The target is a bacterial SirA family protein, or possibly one domain of it, and the binder is a nanobody (VHH).

Target sequence: MSETFPEHWEFDDEFDGGEETCGRVIINLYTYLKPMPPGYRILLISKDPAAPYEFPAWCRMTGNALLDMSHPYYLVEYKPQLKKE

Starting nanobody: EVQLVESGGGVVQPGGSLRLSCAASGSISSIRPMAWYRQAPGKQRELVALIRSSGSTYSADSVKGRFTISRVNAKDTVYLQMNSLRPEDTALYYCYMLYRDGYIVLEYWGQGTLVTVSS

The predicted pose of the binder on its target:
């Protein structure tokens, strides 16, 4: 099974989790995104075999948008539930 | 490991200007997101301005047009130029930095520098 990096994806930064487990990557990604504006796009990279299932689930739970995926690549858009004061 | 040192706070009259600086010590291997937050007495800490790794910036609506964040890449130093200061800008101003090593992310905060806008 062969997958290629989608050349037309537009993103603001890359977040490479490598072979690390999705849980560890997600904790750090959450911290990284906190000061970022809504709409910030991340190319998330993970070779964890669970990534095709875990990252879509995480996006559904948090409300972040999974714009596209092609393992090991995931295009995520940050959508925090912000209450502007 | 990494230390953020703020300076430039003080007492200034309304309409005045101040320039805050924040120097990051430690790693200089990459440019990092850095920001200024502030906290007034009895209020929640709020983001004032952010400069991204790309150099693009964000400013809160309450300070847009008056405050400008900038960076000196070679020294991991950021500035906050504050013009047309108002009494409501009185707060403790904190420098903030995200440090990233691969997927590992750490947050660093300075101790804060006080800005008082009063006649």
């Amino acid at each position: 099974m062969s997958e290629t990096f989608p050349e037309h994806w537009e993103f603001d930064d890359e977040f490479d989790g490598g072979e690390e487990t999705c849980g560890r990557v997600i904790i750090n990604l959450y911290t990284y995104l906190k000061p970022m504006p809504p709409g910030y796009r991340i190319l998330l990279i993970s070779k964890d075999p669970a990534a095709p299932y875990e990252f879509p689930a995480w996006c559904r739970m948090t409300g972040n948008a999974l714009l596209d995926m092609s393992h090991p690549y995931y295009l995520v858009e940050y959508k925090p539930q912000l209450k502007k004061e | 490991e990494v230390q953020l040192v703020e300076s430039g706070g003080g007492v200034v009259q309304p309409g005045g200007s101040l320039r805050l600086s924040c120097a990051a010590s430690g790693s200089i291997s990459s440019i990092r997101p850095m920001a200024w937050y502030r906290q007034a007495p009895g209020k929640q800490r709020e983001l004032v301005a952010l400069i991204r790794s790309s150099g693009s910036t964000y400013s809160a609506d309450s300070v847009k047009g008056r405050f400008t964040i900038s960076r000196v890449n070679a020294k991991d130093t950021v500035y906050l130029q504050m013009n047309s200061l108002r009494p409501e800008d009185t707060a403790l101003y904190y420098c903030y930095m995200l440090y990233r090593d691969g997927y590992i992310v750490l947050e660093y905060w300075g101790q804060g520098t006080l800005v008082t806008v009063s006649s």

Numbering runs sequentially along each chain, following no antibody scheme. The target site spans a strand from Asp13 to Asp16, a loop with Gly17 and Glu20, a helix bearing Arg24, Asn28, Thr31, Tyr32 and Lys34, and a loop from Pro35 to Pro37. The starting nanobody meets it mainly through CDR3.

Every structure, gain, loss and neutral effect here is a computational estimate, not a measurement. Each variant is made from, and compared with, the best design so far, called the parent.

## Variant 1: Gly102Ala

Taken on its own, Gly102Ala in CDR3 is predicted to disfavor binding. Glycine has no steady target contact, and the variant cannot be placed reliably, so contacts offer no explanation. The loop may need glycine's backbone freedom.

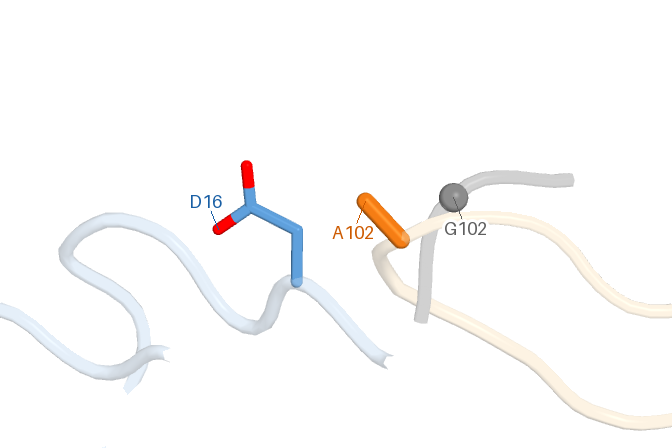
Gly102Ala laid onto the parent's pose near target Asp16, with the old residue gray, the new orange and the target blue. In every panel, a dashed line is a polar contact in that particular model; the text follows the consensus of the predictions, so the two can differ.

## Variant 2: Tyr103Trp

Per the model, Tyr103Trp in CDR3 probably boosts affinity. Tyrosine lies against target Phe15, Gly17, Glu20 and Asn28 and hydrogen-bonds to Glu20. Tryptophan gives up that bond but keeps those neighbors and adds Asp16 and Arg24. Its broader ring plausibly covers the surface between strand and helix better. This variant becomes the parent.

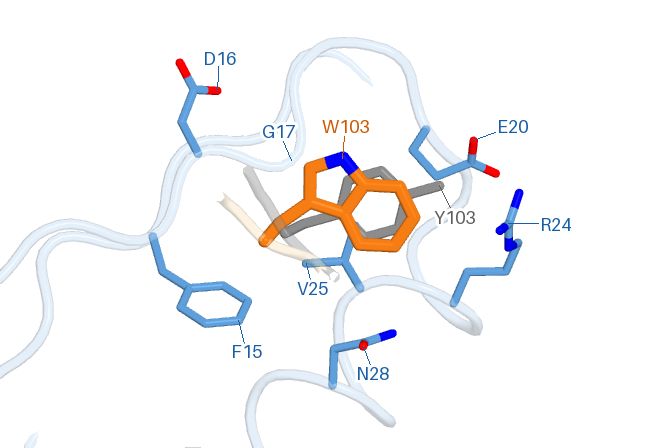
Tyr103Trp among target Phe15, Asp16, Glu20, Arg24 and Asn28.

## Variant 3: Arg100Leu

The predicted effect of Arg100Leu on binding is negative. This CDR3 arginine forms a salt bridge with target Asp13, hydrogen-bonds to the Glu14 backbone and rests on Phe15 and Tyr32. The variant's pose is uncertain, but leucine can supply neither polar interaction.

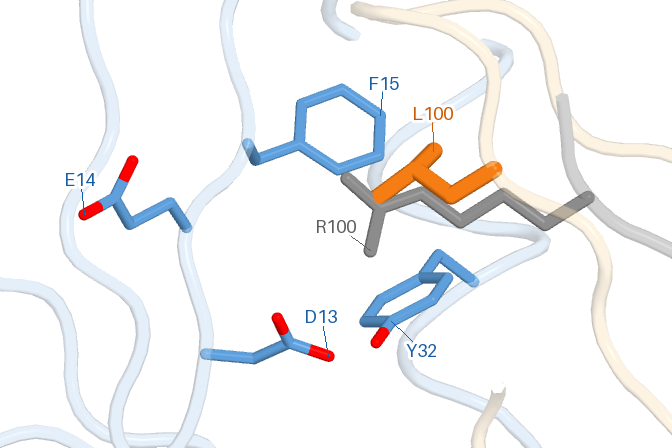
Arg100Leu beside target Asp13, Glu14, Phe15 and Tyr32.

## Variant 4: Leu98Ala

Leu98Ala, when placed in the parent, shifts predicted binding sharply for the worse. This CDR3 leucine sits against target Thr31, Tyr32 and Pro35. No dependable pose emerges with alanine, which is probably too short to cover this largely nonpolar patch.

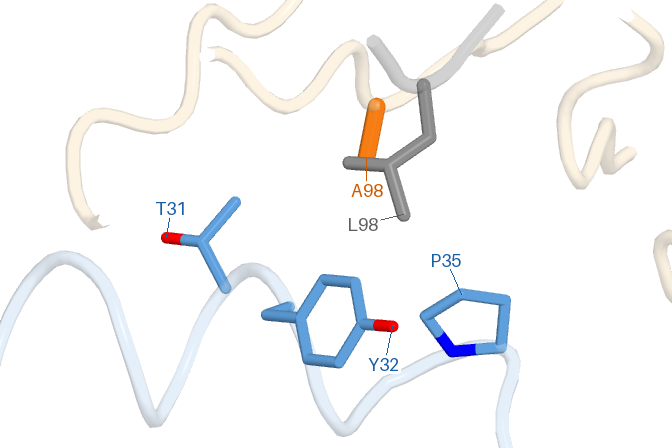
Leu98Ala with target Thr31, Tyr32 and Pro35.

## Variant 5: Leu98Phe

By itself, Leu98Phe is predicted to disfavor binding strongly. The model cannot settle on a placement for the variant. A rigid, larger ring may not fit where leucine meets target Thr31, Tyr32 and Pro35; together with alanine, this suggests a narrow tolerance for size.

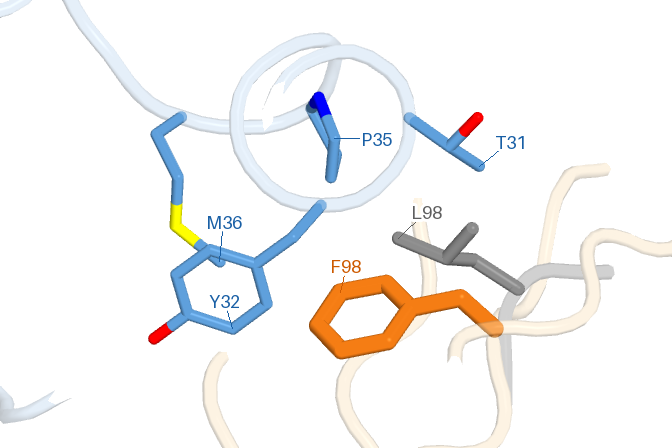
Leu98Phe with target Thr31, Tyr32, Pro35 and Met36.

## Variant 6: Arg100Thr

Per the model, Arg100Thr probably lowers affinity. Its contacts cannot be assigned reliably. Threonine can hydrogen-bond, but it is uncharged and likely too short to replace arginine's links to target Asp13 and Glu14.

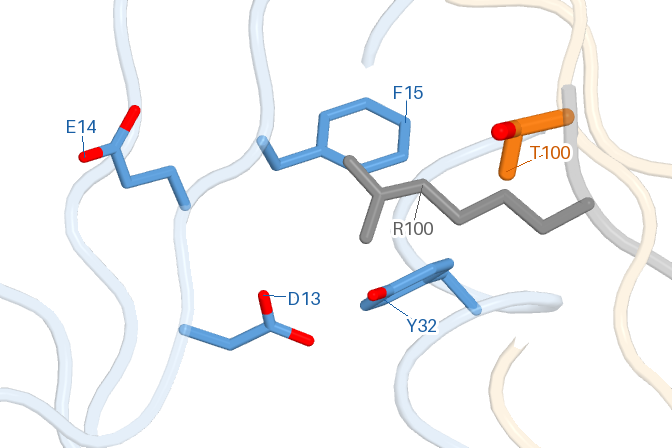
Arg100Thr near target Asp13, Glu14, Phe15 and Tyr32.

## Variant 7: Tyr96Arg

The computed effect of Tyr96Arg on binding is strongly negative. In the parent, this tyrosine at the base of CDR3 only grazes target Thr31 and Lys34, and the variant has no trustworthy pose. Such light contact does not explain the loss; the ring may support the loop, or target Lys34 may repel arginine.

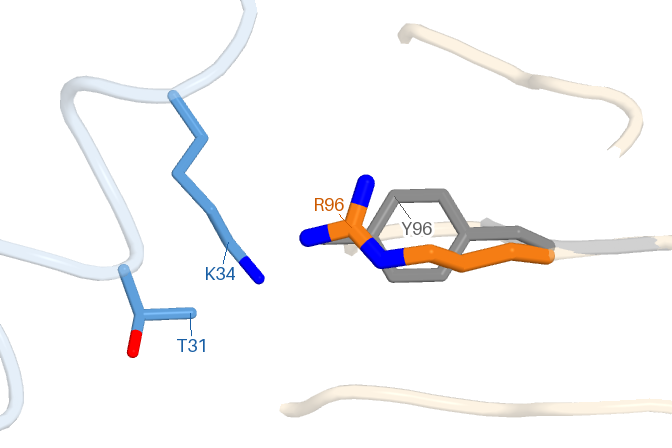
Tyr96Arg laid onto the parent's pose beside target Thr31 and Lys34.

## Variant 8: Trp103Thr

Placed in the parent, Trp103Thr makes predicted binding much less favorable. Threonine's placement is unresolved, but so small a side chain is unlikely to span the target from Phe15 to Arg24 and Asn28 as tryptophan does.

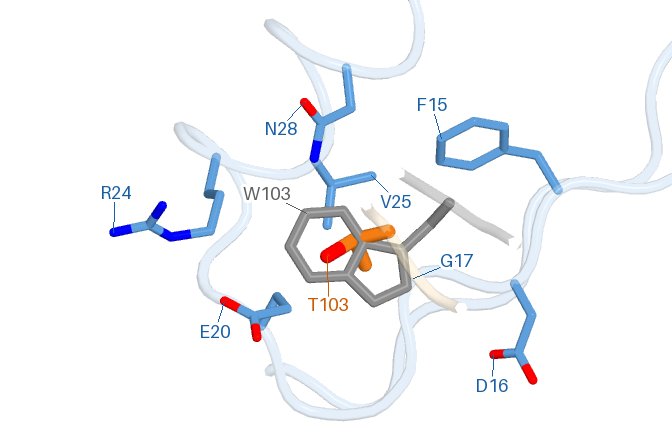
Trp103Thr among target Phe15, Asp16, Glu20, Arg24 and Asn28.

## Variant 9: Pro33Val

Taken on its own, Pro33Val in CDR1 is predicted to favor binding strongly. Proline makes no lasting target contact, whereas valine rests against target Pro35. The neighboring binder Arg32 also gains a salt bridge with target Asp13 and contact with target Tyr32. Removing proline's backbone constraint may let CDR1 settle onto the site, though that cannot be separated from valine's own contact. The parent now carries Pro33Val and Tyr103Trp.

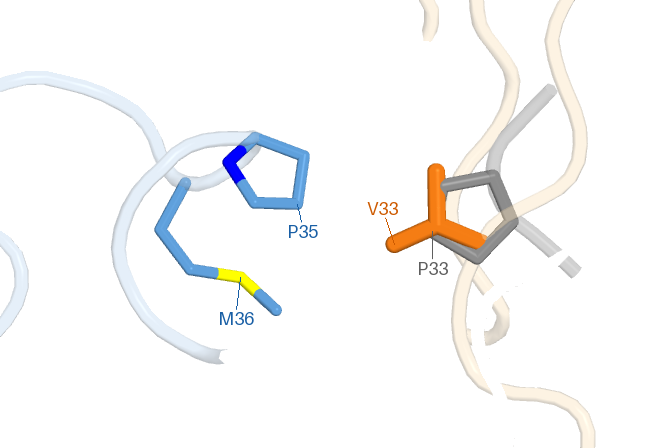
Pro33Val beside target Pro35 and Met36.

## Variant 10: Arg100Ser

Per the model, Arg100Ser probably lowers affinity greatly. In this parent, arginine adds a hydrogen bond to target Tyr32 to its earlier interactions; serine merely touches that tyrosine. Binder Trp103 gains a backbone hydrogen bond with target Asp16 but leaves Phe15, and binder Arg32 and Leu98 lose contacts too, suggesting that the disturbance spreads.

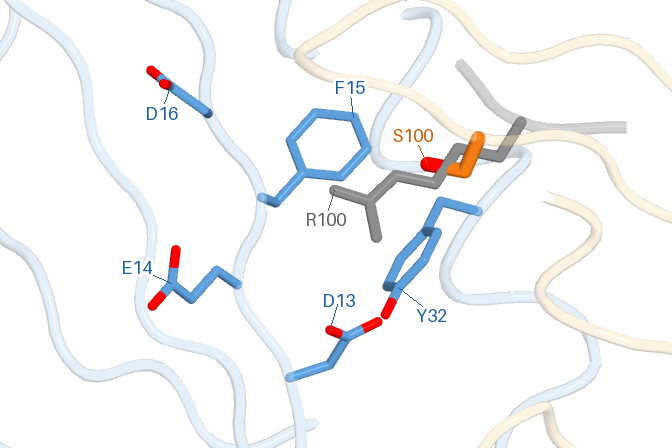
Arg100Ser with target Asp13 through Asp16 and Tyr32.

## Variant 11: Arg100Gln

The predicted effect of Arg100Gln on binding is strongly negative. Glutamine still lies against target Phe15 and Tyr32 but lacks arginine's salt bridge and hydrogen bonds. Binder Val33 and Leu50 come away from target Pro35, while binder Trp103 gains the backbone bond to Asp16. Packing alone seems insufficient at position 100.

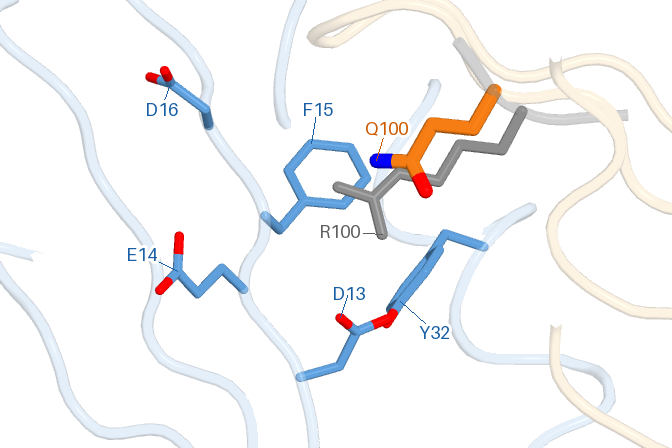
Arg100Gln with target Asp13 through Asp16 and Tyr32.

## Variant 12: Arg32Lys

Arg32Lys, when placed in the parent's CDR1, leaves predicted binding about where it was. Lysine stays against target Tyr32 but loses the hydrogen bond to it and the salt bridge with Asp13. Those bonds appear dispensable, perhaps because binder Arg100 engages the same residues. The parent keeps arginine.

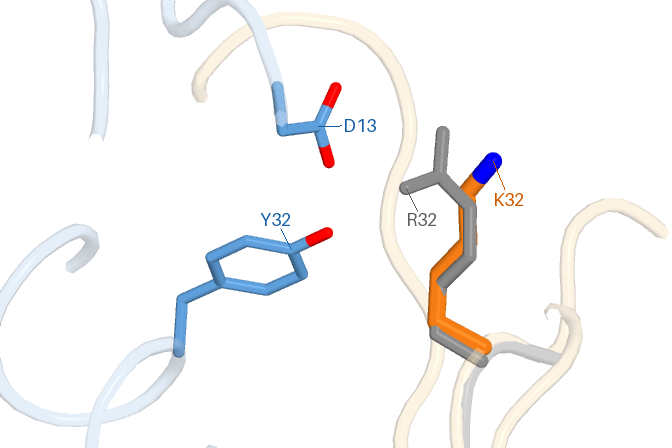
Arg32Lys beside target Asp13 and Tyr32.

## Variant 13: Arg100Leu with Val33 present

As a single change to this parent, Arg100Leu is predicted to disfavor binding. The nanobody adopts a different pose, with leucine against target Ile27 and Thr31 on the helix. This suggests that arginine's bonds to the strand help set the binder's orientation.

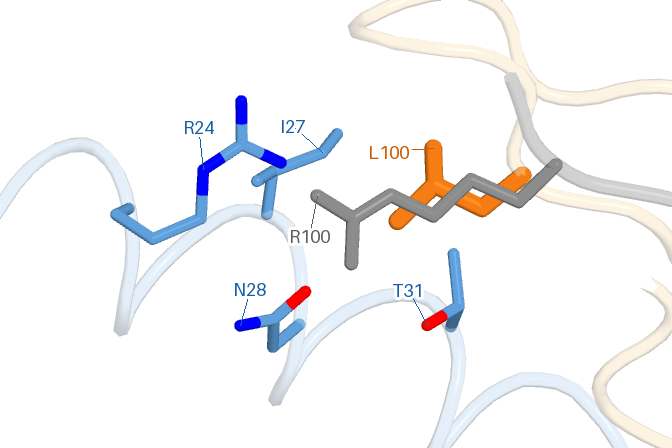
Arg100Leu, with the parent laid onto the new pose, near target Arg24, Ile27, Asn28 and Thr31.

## Variant 14: Leu98Phe with Val33 present

According to the model, Leu98Phe probably lowers affinity sharply here too. Leucine meets target Tyr32 and Pro35, while phenylalanine again yields no reliable pose. The altered CDR1 apparently does not help accommodate the ring.

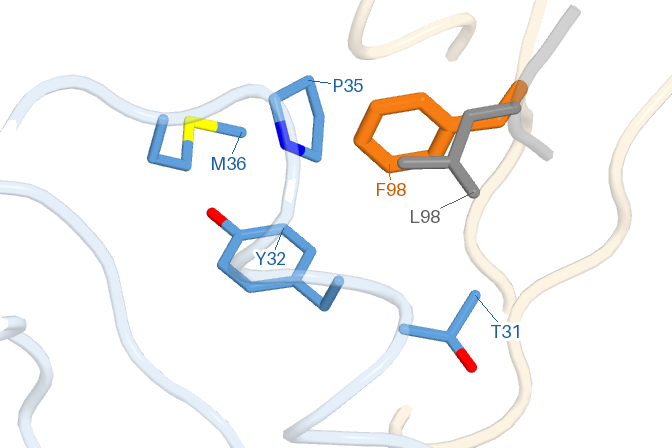
Leu98Phe near target Thr31, Tyr32, Pro35 and Met36.

## Variant 15: Arg100Asn

The computed effect of Arg100Asn on binding is negative. Asparagine retains only packing against target Tyr32. Binder Glu107 also loses its salt bridge with target Lys34, while binder Trp103 picks up target Val25. Lost charge and reach are again likely causes, though the contacts do not explain why asparagine costs less than glutamine or serine.

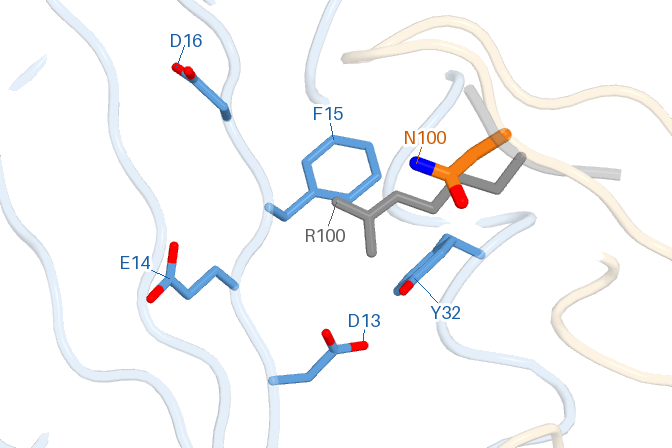
Arg100Asn with target Asp13 through Asp16 and Tyr32.

## Variant 16: Trp103Leu

Introduced into the parent, Trp103Leu weakens predicted binding greatly. Leucine keeps target Phe15, Gly17 and Glu20, adds Val25 and forms a backbone hydrogen bond to Asn28, but misses Asp16 and Arg24. Hydrophobicity alone seems a poor substitute for a broad, flat ring.

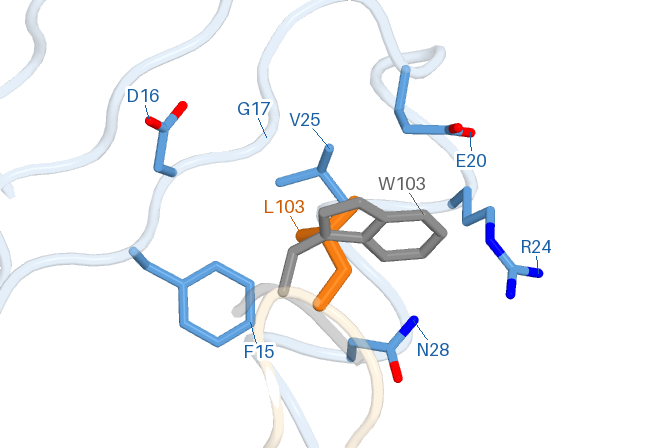
Trp103Leu among target Phe15, Asp16, Glu20, Arg24, Val25 and Asn28.

## Variant 17: Val105Pro

On its own, Val105Pro in CDR3 is expected to disfavor binding strongly. Both residues touch target Asn28, Thr31 and Tyr32, but proline loses Phe15 and the backbone hydrogen bond to Asn28, plausibly because it lacks an amide hydrogen. Binder Val33, Leu50 and Leu98 also lose target Pro35, and new contacts elsewhere apparently do not compensate.

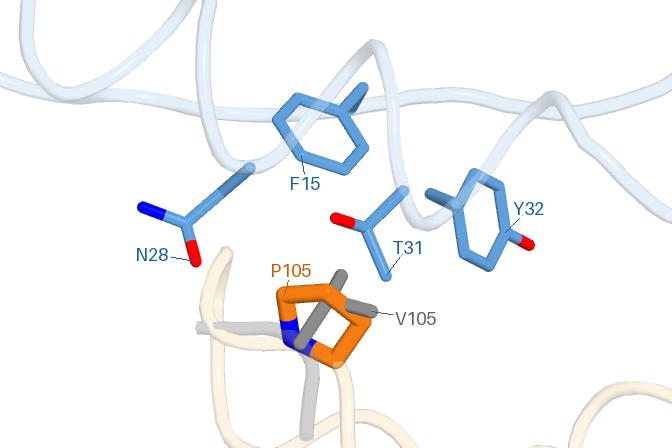
Val105Pro with target Phe15, Asn28, Thr31 and Tyr32.

## Variant 18: Leu50Arg

Per the model, Leu50Arg in CDR2 probably lowers affinity. Arginine preserves leucine's contact with target Pro35, hydrogen-bonds to its backbone and reaches Pro37. These added contacts do not explain the decline; partly burying a charge against prolines may cost more than they return.

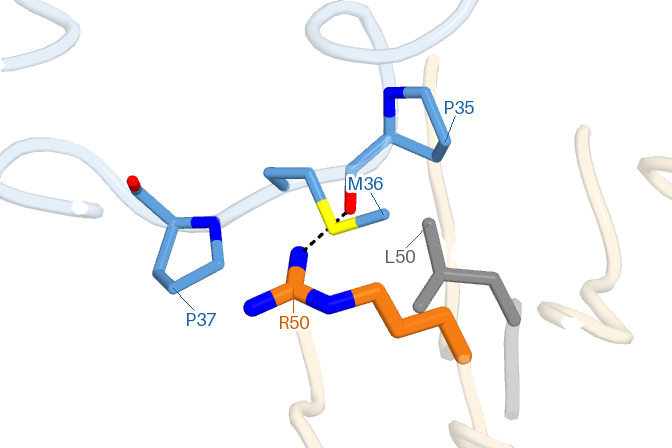
Leu50Arg beside target Pro35, Met36 and Pro37.

## Variant 19: Glu107Gly

The predicted effect of Glu107Gly on binding is strongly negative. This CDR3 glutamate touches target Thr31 and forms a salt bridge with Lys34; glycine does neither. Binder Val33 and Leu98 lose target Pro35, although binder Tyr37 and Arg52 find new contacts. The missing charge pair, a looser backbone or both could be responsible.

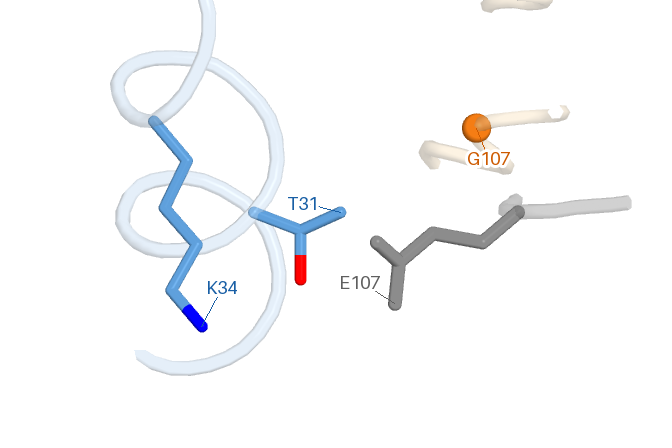
Glu107Gly beside target Thr31 and Lys34.

## The best design and what the target wants

The best design carries Pro33Val and Tyr103Trp. It is predicted to bind far better than the starting nanobody, and its interface is modelled with confidence.

Final sequence: EVQLVESGGGVVQPGGSLRLSCAASGSISSIRVMAWYRQAPGKQRELVALIRSSGSTYSADSVKGRFTISRVNAKDTVYLQMNSLRPEDTALYYCYMLYRDGWIVLEYWGQGTLVTVSS

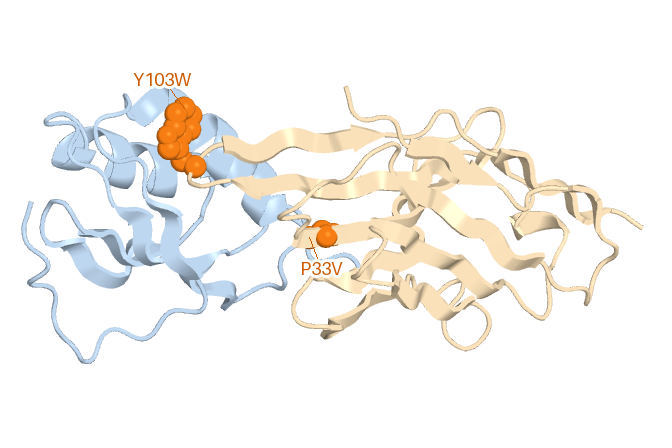
The final complex, with the target pale blue, the binder pale orange and the Pro33Val and Tyr103Trp side chains as orange spheres.

The predictions favor a CDR3 that bridges the target's strand and helix. That means a long, positive arginine at 100 for target Asp13, a broad tryptophan at 103 between target Phe15 and Arg24, valine at 105 with its backbone free to bond to target Asn28, and glutamate at 107 facing target Lys34. Around target Pro35, they favor moderately sized nonpolar side chains: binder Val33, Leu50 and Leu98. Binder position 32 accepts arginine or lysine.

In the binder, the predictions argue against the neutral replacements tried for Arg100, smaller residues at 103, shrinking or enlarging Leu98, proline at 33 or 105, glycine at 107 and arginine at 50. They also favor keeping Gly102 and Tyr96, even though these make little or no contact with the target.